The surface covered by the binder was a stretch of β-sheet and its adjoining loops, with aromatic and aliphatic side chains on the strands and several acidic and other polar groups around them. It belonged to a putative PepSY-like beta-lactamase inhibitor from Flavobacteriaceae, and the binder was a helical miniprotein of 68 residues. All structures and binding effects described here were computed, and only experiment could confirm them.

Target sequence: MDKVPEAEDVLWTVENNIYQVDYFLSAKHTSSYFDEQGQWLETETEIAVDELPHKVLQTLRTKMGEYEILDIELVATRAGKILYEVDLEKDGKTYDILFDQEGKILRKKI

Starting binder: MEPLSREEFVRRLARLVERYPDEPDARAQYDLAVIAGSGFASSDSGRRGAEAFTAMLERLEERLAAEE

Here is the predicted structure of the unmutated complex.
């Protein structure tokens, strides 16, 4: 009989019919999103830089070596893809870059 | 509808995960029920979440039964 582990700081938010649940498990922040029909949409998990695929790190070093990494999230989507969202900073500006597992940039957002 | 208890959530979702091991909705709801535990009913936000997830579980069960 194992004790059930519990997350810390569980917060439920509902906006525009999207249910968002935020929590910390083992000091890592996680967000899960569901639609109003209860379908799971995606889960975003905070990860460390050393958990990024080597190809993502290579792209960061090669194309964005002057940027400071502020935050990294692993994104598991309903479509079954694993993506990596990296928040970068340079000269007071922040950039939100989405990578696939092969280090290809899928989206840049300032 | 009356929100399910955490134990009922876990029990029913465990059956769905066992029967439909590749179903992402059941897996995600099960993991959440296990992790969030007592948080479902401890606040107004958690109570509304428990009510929503009770309805979601009912819809999921109906959908999966119909797809067999």
């Amino acid at each position: 009989m194992d004790k059930v582990p519990e997350a810390e700081d569980v917060l439920w938010t509902v906006e525009n019919n999207i249910y968002q649940v935020d929590y910390f498990l083992s000091a890592k922040h996680t967000s899960s999103y569901f639609d109003e029909q209860g379908q799971w949409l995606e889960t975003e998990t905070e990860i460390a830089v050393d958990e990024l695929p080597h190809k993502v790190l290579q792209t960061l070093r090669t194309k964005m070596g002057e940027y400071e990494i502020l935050d990294i999230e692993l994104v598991a989507t309903r479509a079954g893809k694993i993506l990596y969202e990296v928040d970068l900073e340079k000269d007071g500006k922040t950039y939100d870059i989405l990578f696939d597992q092969e280090g290809k940039i899928l989206r840049k957002k300032i | 509808m009356e929100p399910l208890s955490r134990e009922e959530f876990v029990r029913r979702l465990a059956r769905l995960v066992e029967r439909y091991p590749d179903e992402p909705d059941a897996r995600a709801q099960y993991d959440l029920a296990v992790i969030a535990g007592s948080g479902f009913a401890s606040s107004d936000s958690g109570r509304r979440g428990a009510e929503a997830f009770t309805a979601m579980l009912e819809r999921l069960e109906e959908r999966l039964a119909a797809e067999e």

In the starting model, the binder's second helix laid A28, L32 and I35 across target W12, V21, Y23, F34 and W40, while binder D25 formed a salt bridge with target R78. From the third helix, A52, F53 and M56 reached target Y19, W12, F34 and G38. Each mutant was made from the best design at the time, called the baseline, and compared with it.

The M56F edit was a predicted gain for binding. Methionine at this third-helix position had touched only target G38, whereas phenylalanine also reached Y19 and Q37, although binder L32 lost contact with target W12. A glycine leaves its backbone exposed, and a broad, flat ring probably covered that part of the loop better than a flexible chain did. M56F entered the baseline.

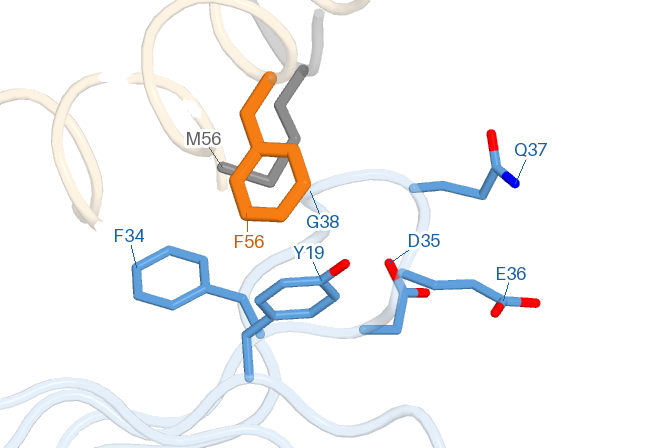
M56F beside target Y19, Q37 and G38, with the old side chain in gray, the new one in orange and target residues in blue. In every panel, a dashed line is a polar contact in that particular model; a bond that most other predictions lack is treated as absent in the text.

The S43F+F56S mutant, set against the baseline, was predicted to be a far weaker binder. Binder S43 lay in a loop with no consistent target partner, while F56 covered target Y19, Q37 and G38. The mutant could not be placed reliably on the target. Loss of the ring at 56 was the likelier cause, though the two edits were not separated.

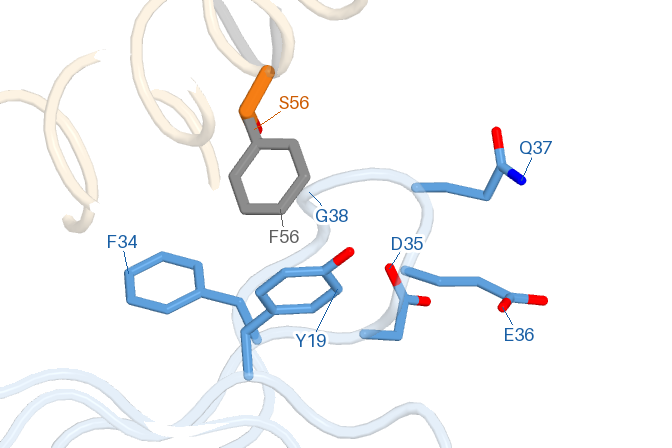
F56S superimposed on the baseline pose, near target Y19, Q37 and G38.

Within the binder, P24D+F53V sharply decreased the computed affinity. P24 in the second helix had rested on target W40, and F53 in the third on target F34. With both replaced, no dependable binding mode emerged. Each edit plausibly withdrew nonpolar surface from an aromatic partner, one by introducing a charge and the other by shortening the side chain.

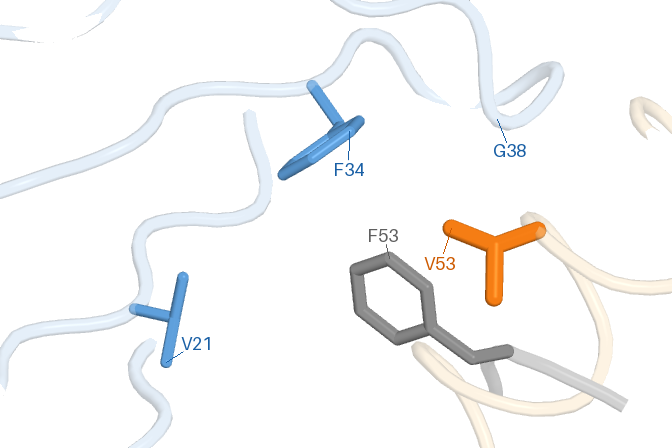
F53V with target V21, F34 and G38.

For P24W+D25E, predicted affinity fell steeply relative to the baseline. Next to the proline's contact with target W40, binder D25 had hydrogen-bonded to the W40 backbone and paired with target R78. The mutant's placement was uncertain. Glutamate keeps the charge but carries it a methylene farther out, which may have spoiled that geometry, or the bulky tryptophan may not have fitted.

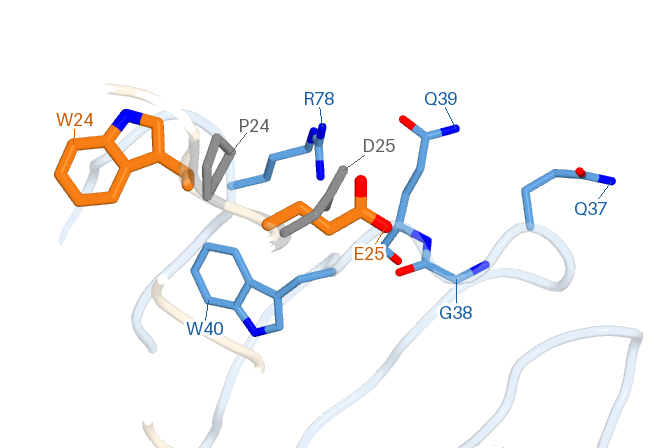
P24W+D25E overlaid on the baseline pose, beside target Q39, W40 and R78.

The modelled effect of I35A+G37R was favorable for binding. Binder I35 had contacted target A7 and Y23, with a backbone hydrogen bond to A7, and alanine retained only Y23. In the following loop, G37 had grazed target E6, whereas R37 made a backbone hydrogen bond to target D9. The binder shifted, taking its V34 off target V4 but bringing L32 onto target V10 and W12, and A36 onto V10. This reseating may have mattered more than either side chain, and both edits were carried forward.

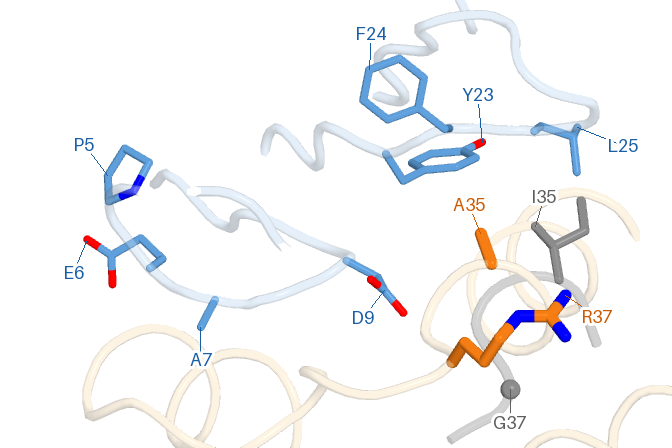
I35A+G37R among target E6, A7, D9 and Y23.

The complex with the L32Q+G46S mutant was predicted to be much less tight than that with the baseline. Binder L32 had sat among target V10, W12, V21 and Y23, while G46 in the third helix just brushed target E8 and W12. No convincing arrangement was found for the mutant. An amide is costly to bury among nonpolar groups, which made L32Q the natural suspect, although serine might also have crowded the interface.

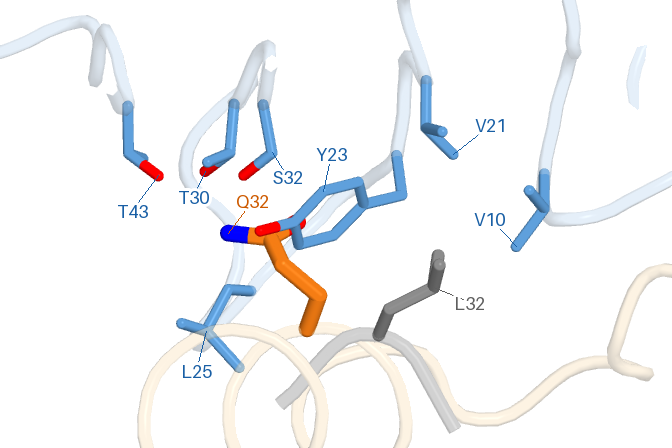
L32Q laid onto the baseline pose, facing target V10, V21 and Y23.

P24I+S45I amounted to a large loss in predicted binding. The edits replaced the proline lying against target W40 and a third-helix serine that hydrogen-bonded to the backbone of target W12. The mutant had no well-defined position on the target, so neither its contacts nor the share of each edit could be judged.

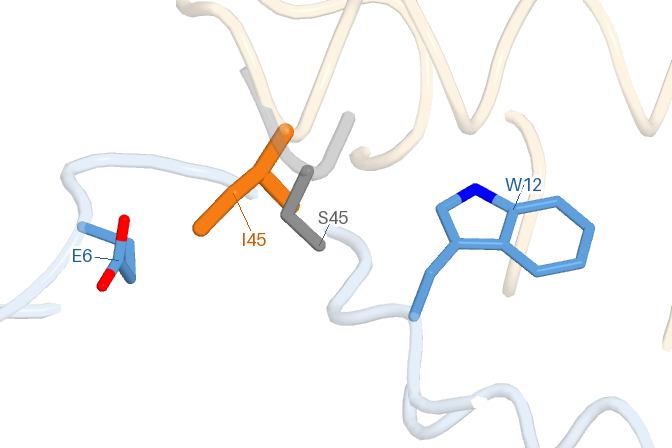
S45I superimposed on the baseline pose, with target E6 and W12.

Compared with the baseline, A28S was a much weaker binder in the calculations. The methyl group of binder A28 had nestled against target F34 and W40, and with serine there the complex could no longer be modelled with confidence. The hydroxyl presumably had to shed water without finding a good hydrogen-bond partner between the rings.

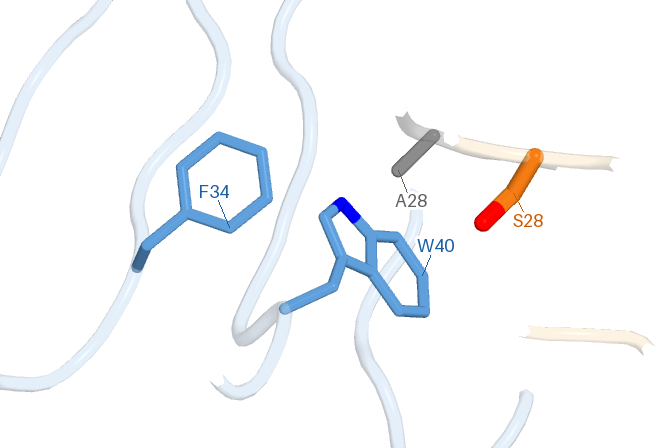
A28S next to target F34 and W40.

The A35E edit greatly decreased the binder's expected affinity. A35, at the end of the second helix, had lain against target Y23, and the glutamate mutant found no settled pose. A long, charged side chain probably suited that close contact poorly, and the acidic target loop nearby may have added repulsion.

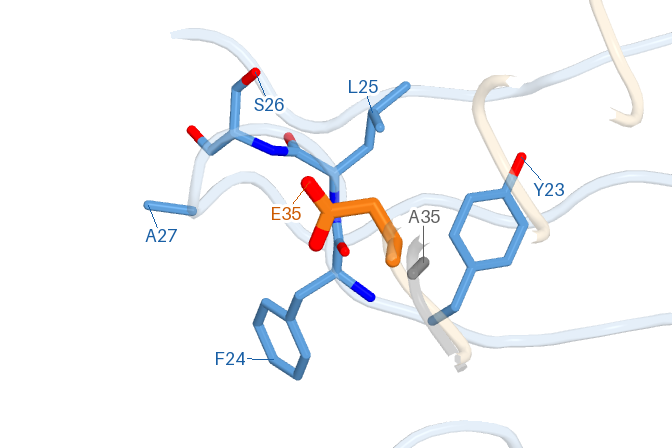
A35E overlaid on the baseline pose, near target Y23, F24 and L25.

For P24D alone, computed affinity fell below the baseline. Aspartate still touched target W40, as proline had, but binder A36 lost its contact with target V10. A carboxylate was probably a poorer partner for the indole than the nonpolar proline ring. The loss was milder than with P24D+F53V, hinting that F53 mattered too, although the baselines differed.

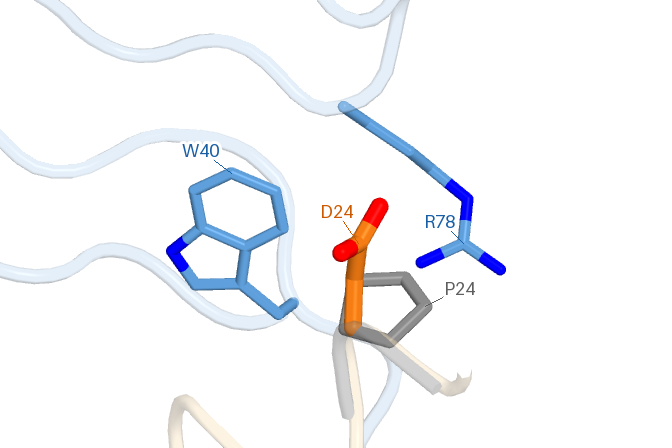
P24D with target W40 and R78.

The predicted effect of P24L was strongly unfavorable. Proline had packed against target W40, whereas leucine gave no reliable model of the complex. Hydrophobicity alone therefore seemed insufficient here. Every replacement tried at 24 was consistent with a need for proline's compact shape or its restraint on the backbone near the start of the helix.

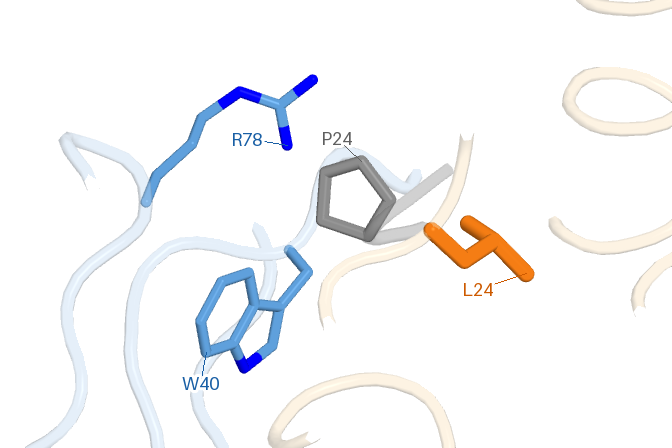
L24 of the P24L mutant on the baseline pose, beside target W40 and R78.

The R37N complex was computed to be about as tight as the baseline complex. Arginine in this binder loop had made a backbone hydrogen bond to target D9, and asparagine packed against the same residue. The positive charge thus appeared dispensable, even beside an acidic partner. The baseline kept R37.

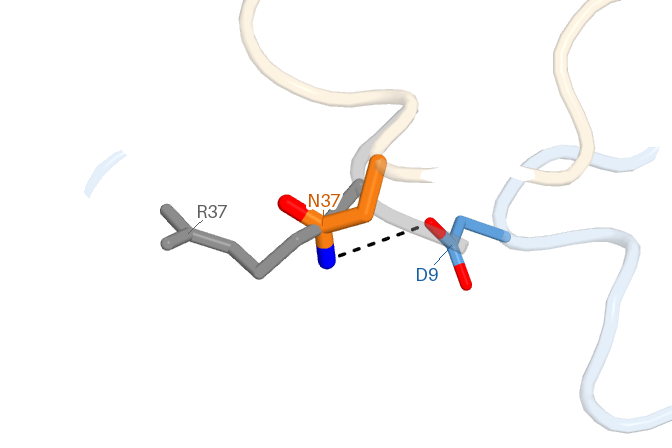
R37N next to target D9.

S42L made essentially no difference to predicted binding. The loop serine had hydrogen-bonded to target E8, while leucine found no lasting partner, and binder F53 gained a contact with target V21. Either these changes offset each other or the hydrogen bond, in competition with water, had been worth little. The edit was not retained.

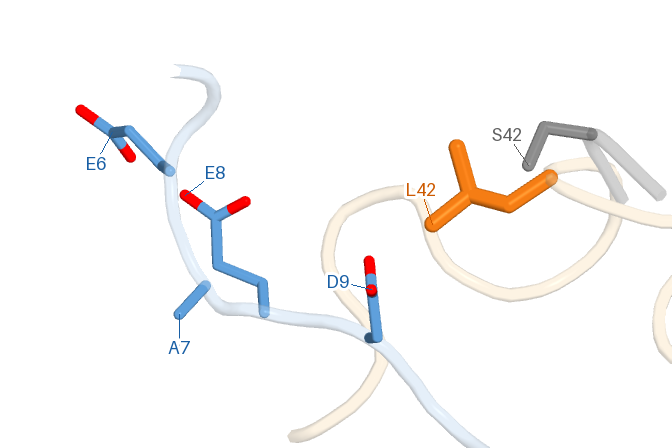
S42L near target E6, A7, E8 and D9.

The F56L mutant, set against the baseline, was modelled as a far weaker binder. Leucine kept target Y19 and G38 but gave up E36 and Q37. The pose moved, so that binder L32 left target V10 and binder S38 lost its hydrogen bonding to target D9. A new hydrogen bond from binder R59 to the backbone of target E36 evidently did not compensate. Together with the methionine and serine variants, this suggested that the site called for the breadth of an aromatic ring.

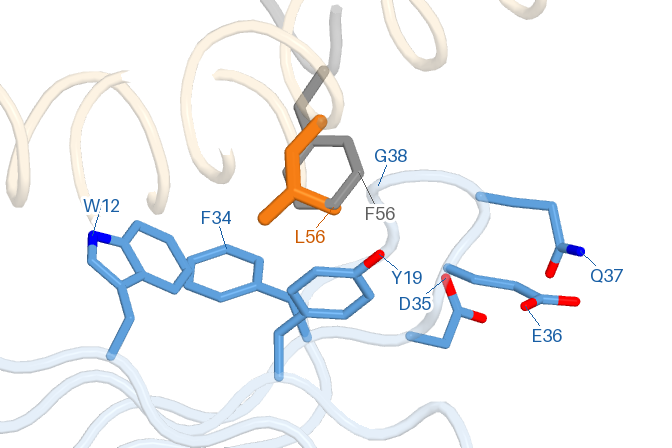
F56L with target Y19, E36, Q37 and G38.

Within the third helix, S45I+A52I increased the binder's predicted affinity. I45 exchanged the serine's hydrogen bond for packing on target W12, T13, V14 and Y19. I52 kept the alanine's contact with target Y19 and extended to E36 and Q37. Binder L32 lost target V10, but the wider nonpolar coverage around Y19 apparently outweighed that. Both edits joined the baseline, with their separate contributions unknown. The result also suggested that P24I had been the liability in P24I+S45I.

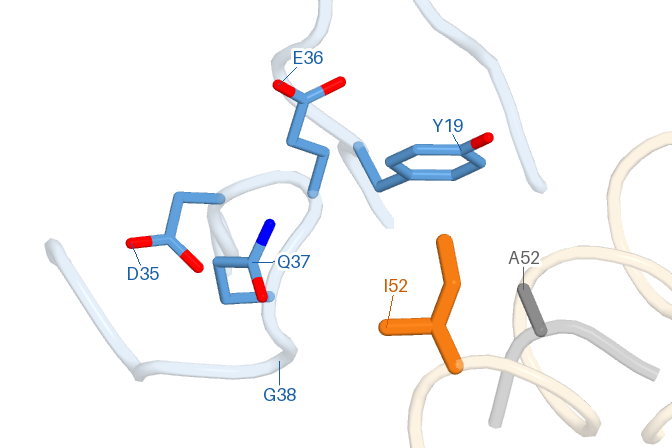
A52I beside target Y19, E36 and Q37.

For A28V+A36F, expected affinity fell far below the new baseline. V28 still met target F34 and W40, and F36 spread from the alanine's partner, target V10, to A7, W12, V21 and Y23. Binder A35 and R37 also gained contacts near the target's N-terminus. Along the second helix, however, Q29, D31 and L32 parted from target F34, L25 and W12, respectively. The added bulk may have propped the helix away from the sheet, at a cost the new contacts could not repay.

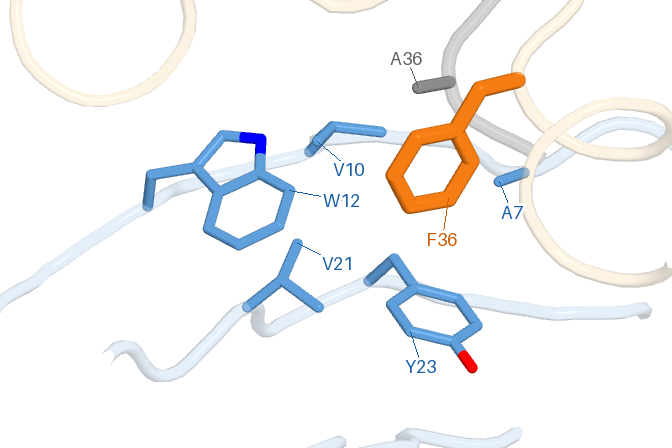
A36F among target A7, V10, W12, V21 and Y23.

The computed effect of A28V+R47S was highly unfavorable. Binder A28 had fitted against target F34 and W40, whereas R47 in the third helix had no persistent target contact. The mutant could not be positioned with confidence. Valine was never tried alone, but its presence in two large losses, alongside the A28S result, pointed to a site with little room beyond a methyl group.

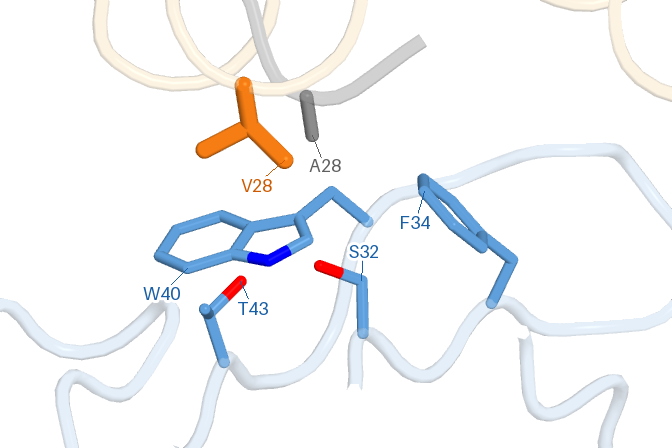
A28V with target S32, F34, W40 and T43.

The complex with R11A+R27S was predicted to hold less tightly than the baseline complex. Neither position, in the binder's first and second helices, made steady contact with the target before or after editing, so the contacts did not explain the loss.

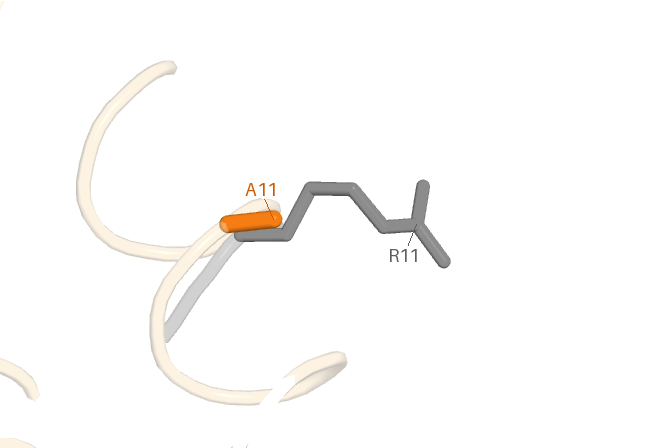
R11A in the binder, with no target residue close enough to be drawn.

The best design overall was therefore I35A+G37R+S45I+A52I+M56F. It was predicted to bind far better than the starting binder, and its interface was modelled with confidence.

Final binder: MEPLSREEFVRRLARLVERYPDEPDARAQYDLAVAARSGFASSDIGRRGAEIFTAFLERLEERLAAEE

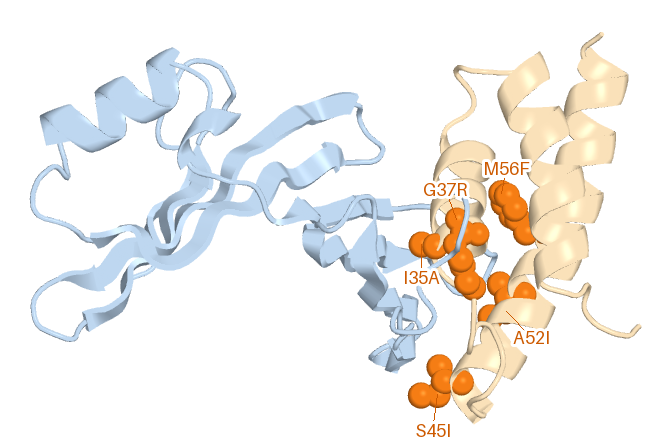
The final complex, with the target in pale blue, the binder in pale orange and the side chains that differ from the start as orange spheres.

On this target, the predictions favored a second helix lying close against the sheet. That meant proline at binder position 24 against target W40, alanine at 28 against F34 and W40, leucine at 32 among W12, V21, Y23 and F34, and a small, uncharged residue at 35 beside Y23. Binder D25 supplied a salt bridge to target R78, though it was never edited alone. On the third helix they favored larger nonpolar groups: isoleucines at 45 and 52, as a pair, around target Y19, phenylalanine at 56 over target Q37 and G38, and probably phenylalanine at 53 against target F34. Binder loop positions 37 and 42 tolerated the single edits tried. The predictions disfavored replacing the proline, removing the ring at 56, putting polar groups into the second helix's nonpolar contacts, and adding bulk where the binder already lay close to the target.